# Tuning a minibinder against a DUF2007 domain-containing protein

The target, a DUF2007 domain-containing protein from Alphaproteobacteria: MALVCVETLFSPVEAEIARTRLEAAGIDALLFDAGIASLIGPGVSGIRLMVLAEDEASARRLLADPA

The starting design, an 86-residue minibinder: PSIKEYEEKQNEVKNAKSIEEMGLISLNLWAEVLGAKRREPGGKEVLKKIYKKFREISYISKNGTDEKKARKEILKLLEEIKKLIQ

Predicted structure:
């Protein structure tokens, strides 16, 4: 199984909301902090929303829907 | 993954060059656990219990300032996850 990043978010609250939307639709998701220089925090580098590669299309479709 | 496969990944994490690499190997392990557990009856509930532990590993691998302590904490979290998936 491989993971792909379907979105990078800069607010921990927004990231958790997006992850929760995916989980409610039955799409397993994980938030992973992007690798960046130690001088700047997660808000600058972003938080990567990761899904299994097999779920990428479904995840992107759901995230494109504003509801 | 089988318990043997999980333990092999634990050793890879233990031998990683950096705590950031420990986090990346742990992410790959999470993908394997997810793939196996999502297809099992009751597996979603197990995944909910272990998700926060993987998030903690990610946090430590990025923000840990004491390498020895961070390595110990990450390995402890992987052991806790192993107990939950057995």
């Amino acid at each position: 199984m491989a993971l792909v990043c379907v979105e990078t978010l800069f607010s921990p609250v927004e990231a958790e909301i997006a992850r929760t939307r995916l989980e409610a639709a039955g799409i397993d998701a994980l938030l992973f902090d992007a690798g960046i220089a130690s001088l700047i925090g997660p808000g600058v580098s972003g938080i990567r929303l990761m899904v299994l590669a097999e779920d990428e299309a479904s995840a992107r479709r759901l995230l494109a829907d504003p509801a | 993954p089988s318990i043997k496969e999980y333990e092999e990944k634990q050793n890879e994490v233990k031998n990683a060059k950096s705590i950031e690499e420990m986090g990346l190997i742990s992410l790959n392990l999470w993908a394997e656990v997810l793939g196996a557990k999502r297809r099992e009856p009751g597996g979603k509930e197990v995944l909910k219990k272990i998700y926060k532990k993987f998030r903690e590993i990610s946090y430590i691998s990025k923000n840990g300032t004491d390498e020895k302590k961070a390595r110990k904490e990450i390995l402890k979290l992987l052991e806790e996850i192993k107990k939950l998936i057995q």

The site centers on a hydrophobic patch of the target's strands, formed by Leu3, Leu30, Phe32 and Leu52. Around it lie the target's charged Arg19, Asp28, Asp33, Glu54 and Asp55. The binder covers this surface with its second and third helices.

All structures and binding outcomes here are computer predictions, not measurements. Each variant is built on and compared with the current lead, which at first is the starting design.

## 1. S58I

Binder Ser58, in helix 3, rests against target Phe32. The S58I variant looks like a worse binder than the current lead in the prediction. It cannot be placed reliably on the target, so its contacts are unknown. A bulkier, branched side chain may not fit where serine does.

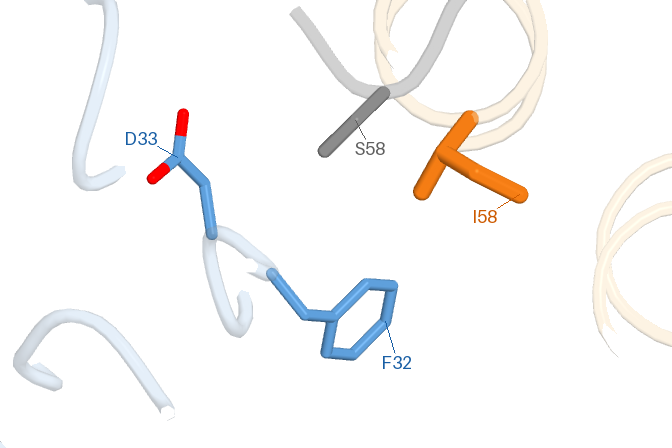
S58I beside target Phe32 and Asp33, with the old side chain gray, the new one orange and target residues blue. These views use one predicted model apiece and draw its polar contacts as dashes; the description keeps to bonds found in a majority of the models.

## 2. L34H

Binder Leu34, in helix 2, touches target Asp28 and Leu52. For the L34H variant, the predicted strength of binding shrinks. No dependable bound arrangement emerges, but a polar ring is plausibly a poor neighbor for target Leu52. The starting design remains the lead.

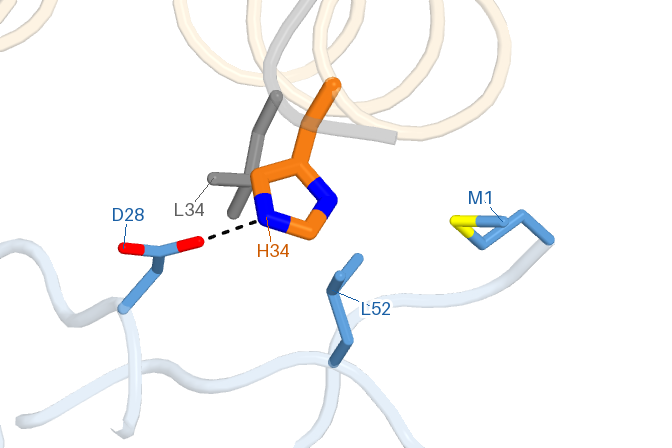
L34H with target Met1, Asp28 and Leu52.

## 3. L24F/Y59E

Binder Leu24, in helix 2, lies against target Phe32, while binder Tyr59, in helix 3, only grazes target Asp33. The computed verdict on L24F/Y59E is improved binding, and both mutations enter the current lead.

The contacts do not explain the gain: the new Phe24 scarcely reaches target Phe32, and the new Glu59 puts a negative charge near target Asp33. Because the mutations arrive together, neither can take the credit.

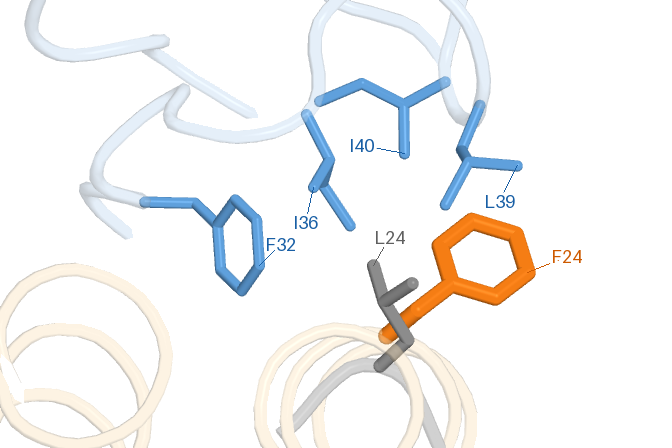
L24F with target Phe32, Ile36, Leu39 and Ile40.

## 4. R38G

Binder Arg38, in helix 2, forms salt bridges with target Asp28, Glu54 and Asp55. Incorporating R38G is predicted to reduce affinity sharply, and the lead keeps its arginine.

The variant's position on the target is uncertain. Glycine leaves the acidic cluster without this positive partner and tends to destabilize helices, and either effect could contribute.

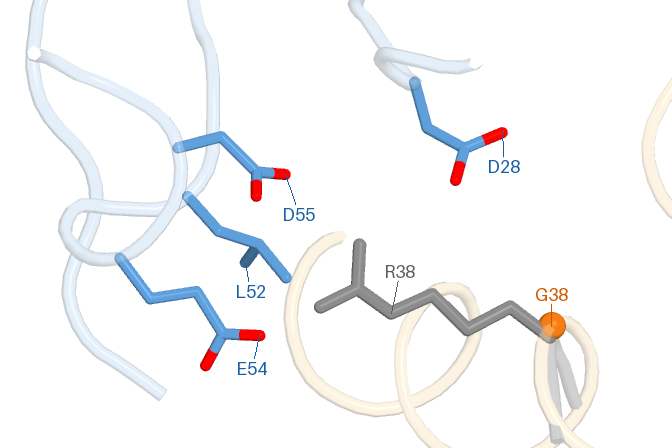
R38G laid onto the earlier design's pose, with target Asp28, Leu52, Glu54 and Asp55.

## 5. E20M/K62Q

Binder Glu20, in helix 2, lightly brushes target Gly35, and binder Lys62, in helix 3, sits against target Asp33. As modelled, the E20M/K62Q variant looks like a far worse binder than the current lead.

There is no trustworthy complex to inspect. Removing a positive charge beside target Asp33 may matter, but its effect cannot be separated from that of E20M.

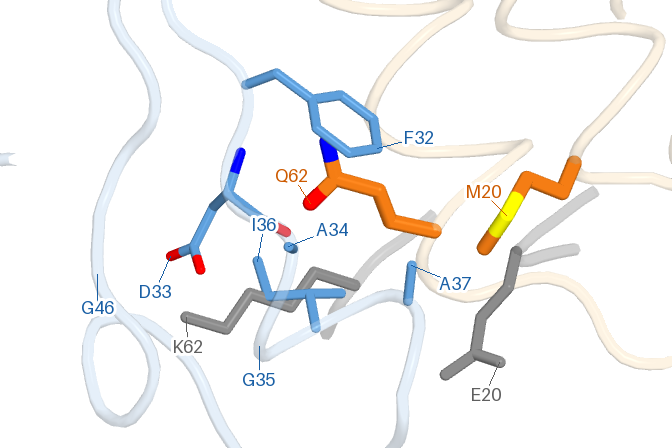
E20M/K62Q with nearby target residues, including Phe32, Asp33 and Gly35.

## 6. L34V

Binder Leu34 contacts target Asp28 and Leu52, and valine is a shorter hydrophobic replacement. For the L34V variant, the predicted strength of binding grows greatly, making it the current lead.

Val34 keeps both target partners. Farther along the helix, binder Glu20 now touches target Ser38 and hydrogen bonds to the backbone of target Ser38 and Leu39. A smaller nonpolar side chain may let the whole helix settle more favorably, which the larger, polar histidine would not allow.

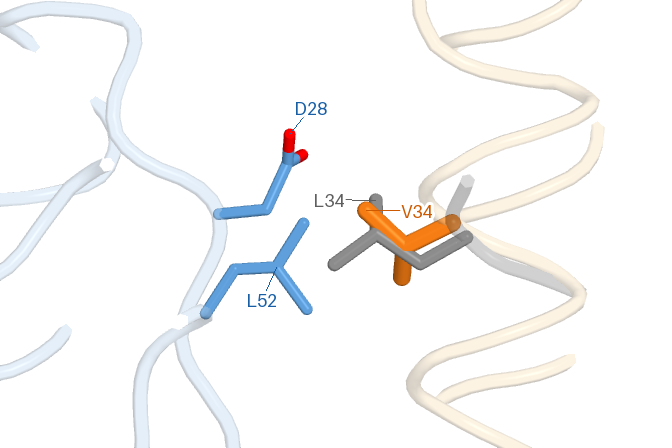
L34V with target Asp28 and Leu52.

## 7. R55M

Binder Arg55, in helix 3, lies against target Leu31, hydrogen bonds to its backbone and forms a salt bridge with target Asp33. The computed verdict on R55M is greatly reduced binding.

Met55 touches target Leu30 and Leu31 but makes neither polar interaction. Binder Lys62 takes up a salt bridge with target Asp33, while binder Glu20 loses its hold on target Ser38 and Leu39. Hydrophobic contact alone seems unable to replace arginine's charged, hydrogen-bonding tip.

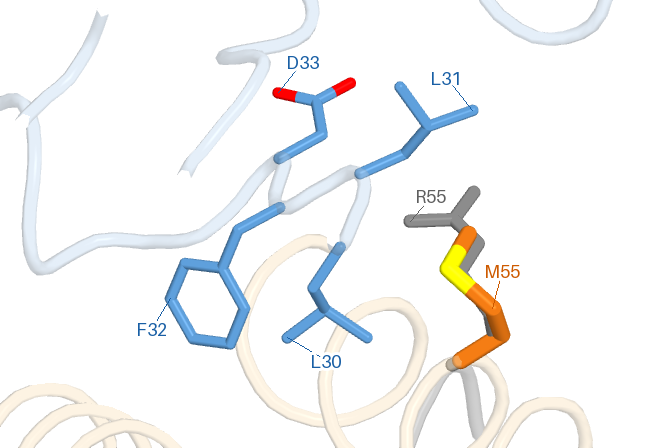
R55M with target Leu30, Leu31, Phe32 and Asp33.

## 8. L27D

Binder Leu27, in helix 2, nestles among target Leu3, Phe32, Ile40 and Met50. Incorporating L27D is expected to reduce affinity severely.

The prediction yields no convincing placement for this variant. The likely difficulty is that aspartate would have to shed its water to enter a hydrophobic patch that offers no compensating charge.

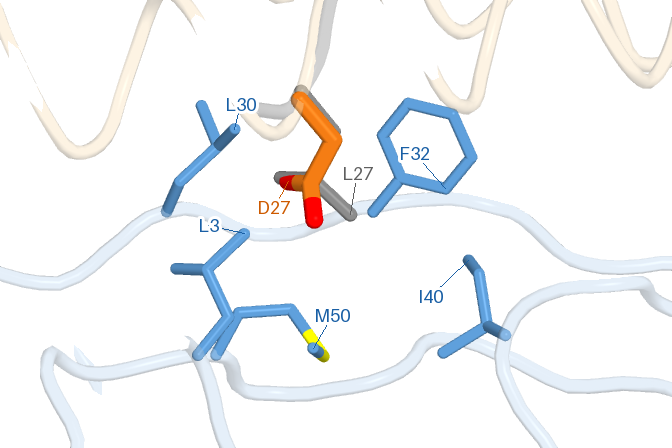
L27D laid onto the earlier design's pose, with target Leu3, Leu30, Phe32, Ile40 and Met50.

## 9. K62R

In the current lead, binder Lys62 touches target Asp33 without forming a salt bridge. The K62R variant looks like a better binder in the prediction and becomes the current lead.

Arg62 forms a salt bridge with target Asp33 and also reaches target Leu31, probably helped by its longer reach and broader charged group. Elsewhere, binder Glu20 and Phe24 gain contact with target Phe32, as does binder Trp30 with target Leu52. The binder gives up hydrogen bonds to the backbone of target Met1 and Ser38, and its Val34 leaves target Asp28.

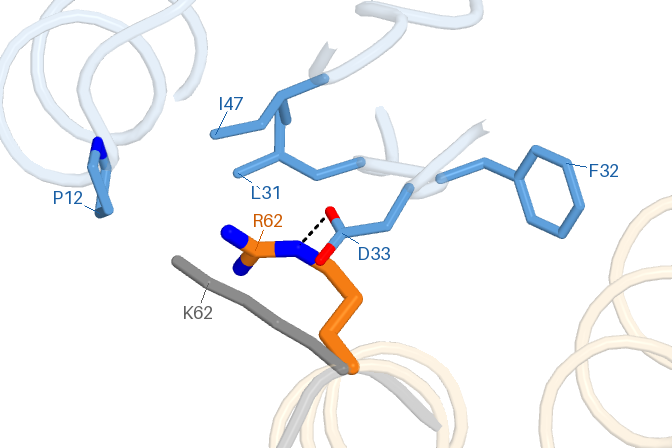
K62R with the old binder laid onto the new pose, near target Pro12, Leu31, Asp33 and Ile47.

## 10. R55Y

Binder Arg55 now forms a salt bridge with target Glu23, touches target Leu30 and lies near the like charge of target Arg19. For the R55Y variant, the modelled strength of binding shrinks drastically.

Tyr55 contacts target Leu31, and the binder shifts. Its Arg38 gains a salt bridge with target Asp28, but its Glu20, Glu21 and Leu27 lose contact with target Phe32, Leu39 and Leu30, respectively. As with methionine, the missing positive charge is a plausible cause.

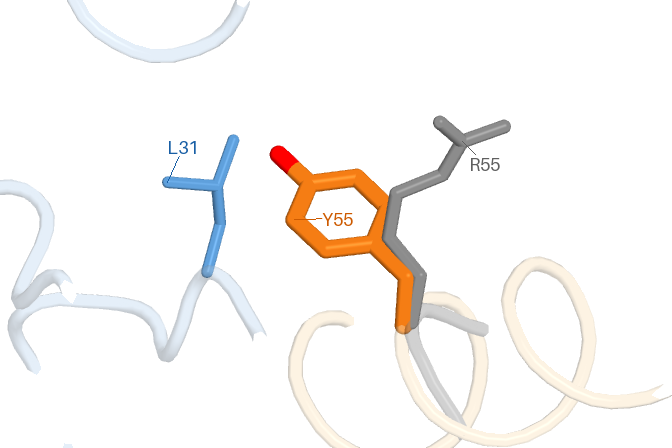
R55Y with the old binder laid onto the new pose, beside target Leu31.

## 11. L27E/R55E

Binder Leu27 sits among target Leu3, Leu30, Phe32 and Met50, while binder Arg55 pairs with target Glu23. The predicted verdict on L27E/R55E is much weaker binding.

The binder moves on the target, and its Glu27 retains only target Leu3 and Phe32. Binder Glu55 touches target Leu30 and Leu31 and hydrogen bonds to the latter's backbone, but approaches the like charge of target Glu16. Both a charge in the hydrophobic patch and repulsion at its edge could contribute.

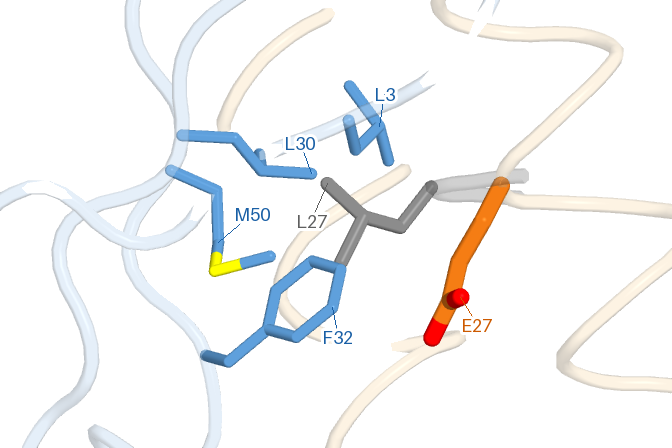
L27E with target Leu3, Leu30, Phe32 and Met50.

## 12. R38K

In the current lead, binder Arg38 forms salt bridges with target Glu54 and Asp55. Incorporating R38K is predicted to leave affinity about the same, and the mutation is not carried forward.

Lys38 keeps the bridge to target Glu54 but not the one to Asp55, and a few contacts change elsewhere. Set beside the glycine result, this suggests that a long, positive side chain matters more here than the exact pairing.

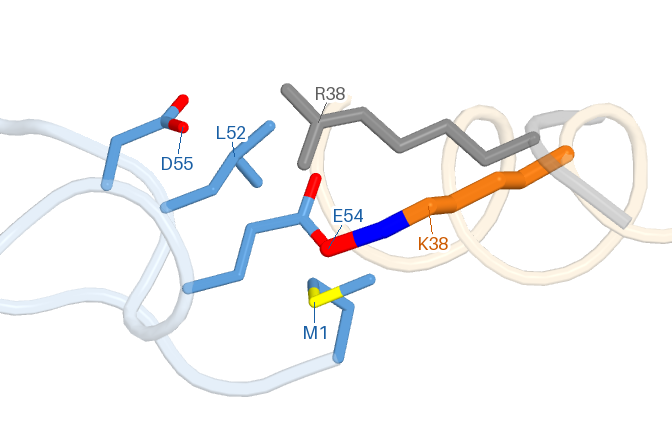
R38K with target Met1, Leu52, Glu54 and Asp55.

## 13. F24S/L27G

Binder Phe24 now lies against target Phe32, Leu39 and Ile40, and a helical turn away, binder Leu27 meets target Leu3, Leu30, Phe32 and Met50. As computed, the F24S/L27G variant looks like a far worse binder than the current lead.

Ser24 only skims target Ile36 and Leu39, and Gly27 hardly reaches target Leu3 and Phe32. Binder Glu20 and Glu21 also let go of target Leu39. Lost hydrophobic bulk is the likely cause, though each mutation's share is unknown.

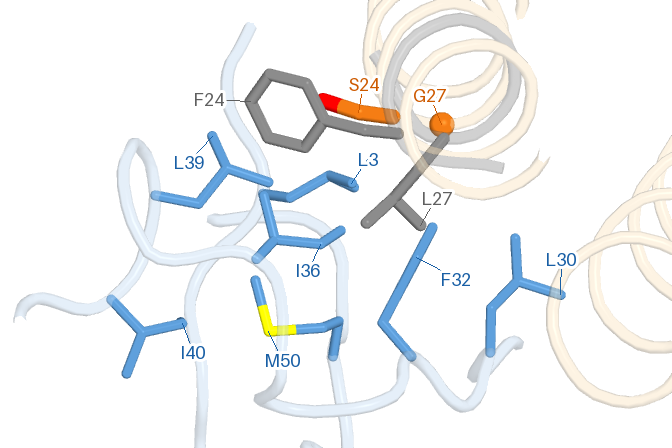
F24S/L27G with target residues including Leu3, Phe32, Ile36 and Leu39.

## 14. L27R

This mutation puts a long, positive side chain in place of binder Leu27, which contacts target Leu3, Leu30, Phe32 and Met50. For the L27R variant, the expected strength of binding shrinks steeply.

Arg27 still touches target Leu3 and Phe32 but loses Leu30 and Met50, and binder Glu20 and Glu21 again part from target Leu39. Together with L27D, this suggests that the patch tolerates neither sign of charge.

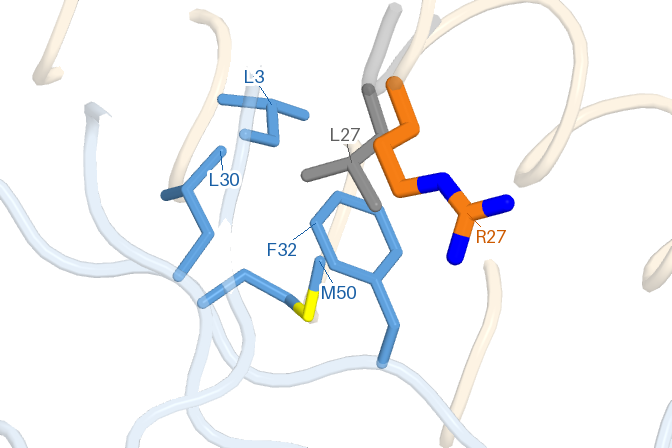
L27R with target Leu3, Leu30, Phe32 and Met50.

## 15. F54M

Binder Phe54, in helix 3, makes only marginal contact with target Leu30. The modelled verdict on F54M is greatly reduced binding.

Met54 engages target Leu30 more fully, yet the binder shifts, gaining contacts with target Asp28 while its Glu20 and Phe24 leave target Phe32. The local contact does not explain the loss. Phenylalanine may help hold the binder's helices in an arrangement that suits the site.

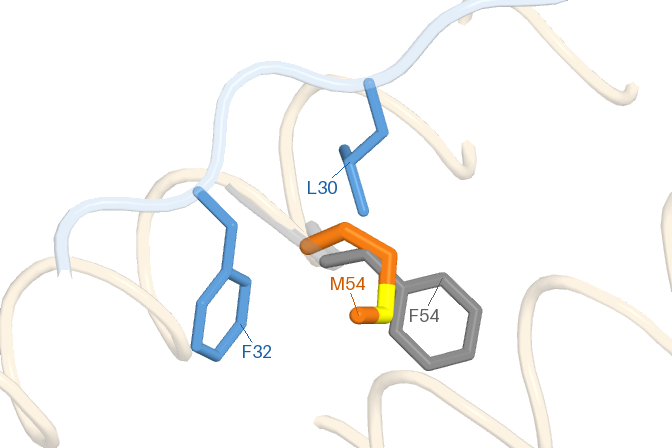
F54M with the old binder laid onto the new pose, near target Leu30 and Phe32.

## 16. A31L

Binder Ala31, in helix 2, sets its methyl group against target Leu3. Incorporating A31L is predicted to reduce affinity by a wide margin.

How this variant would sit on the target is unresolved. The helix probably passes too close to the target here to leave room for leucine.

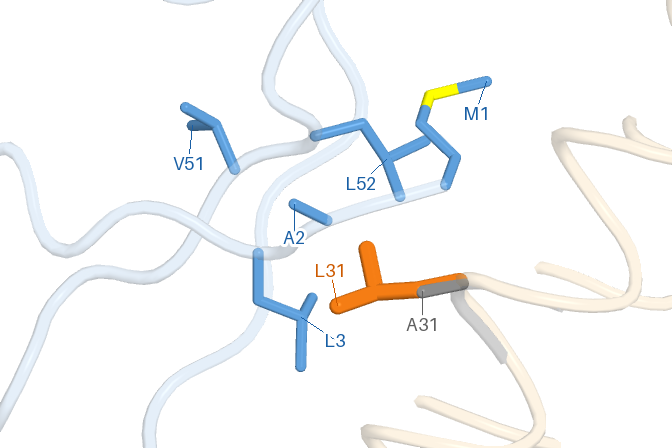
A31L laid onto the earlier design's pose, with target residues including Met1, Leu3 and Leu52.

## 17. W30E

Binder Trp30, in helix 2, spreads across target Leu3, Asp28, Ala29, Leu30 and Leu52. In the prediction, the W30E variant looks like a far worse binder than the current lead.

No reliable complex results. Glutamate probably cannot cover the surface that the broad indole ring does, and it would bring a negative charge near target Asp28.

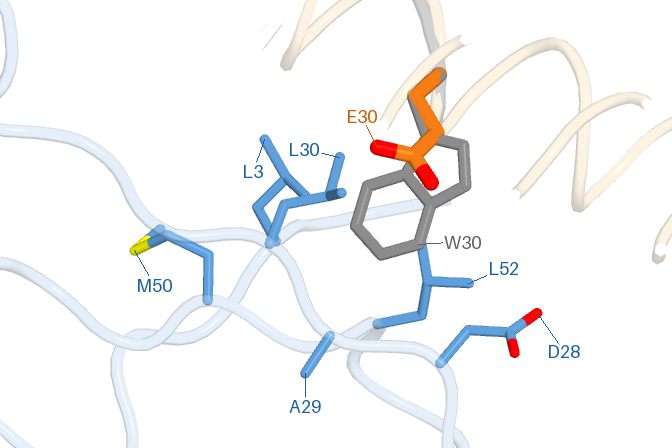
W30E laid onto the earlier design's pose, with target residues including Leu3, Asp28, Leu30 and Leu52.

## The final design and what the target favors

The best design overall is variant 9, which carries L24F/L34V/Y59E/K62R and is predicted to bind far better than the start, with a confidently modelled interface.

Its sequence: PSIKEYEEKQNEVKNAKSIEEMGFISLNLWAEVVGAKRREPGGKEVLKKIYKKFREISEISRNGTDEKKARKEILKLLEEIKKLIQ

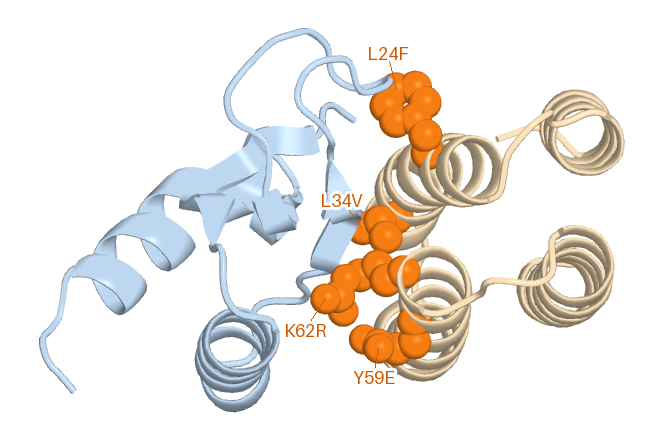
The final complex, with the target pale blue, the binder pale orange and side chains that differ from the start as orange spheres.

The predictions favor a closely fitted hydrophobic face on binder helix 2. Binder Leu27 and Trp30 carry its center, supplying an aliphatic side chain and a broad aromatic ring to the patch of target Leu3, Leu30, Phe32, Met50 and Leu52. Beside them, smaller is preferred: alanine over leucine at binder position 31, and valine over leucine or histidine at 34. Binder Phe24 extends the face toward target Leu39 and Ile40, although its benefit is seen only together with Y59E.

At the rim, the predictions favor positive side chains facing the target's acids. Arginine or lysine serves at binder position 38, near target Glu54 and Asp55. Arginine is the best residue tried at binder position 55, which pairs with target Glu23 in the final design, and at 62, which pairs with target Asp33.

The changes to avoid in the binder are charge at 27, an acid at 30, added bulk at 31 or 58, loss of the positive side chain at 38 or 55, and shrinking 24 and 27 together. The predictions also favor keeping binder Phe54, even though it hardly meets the target.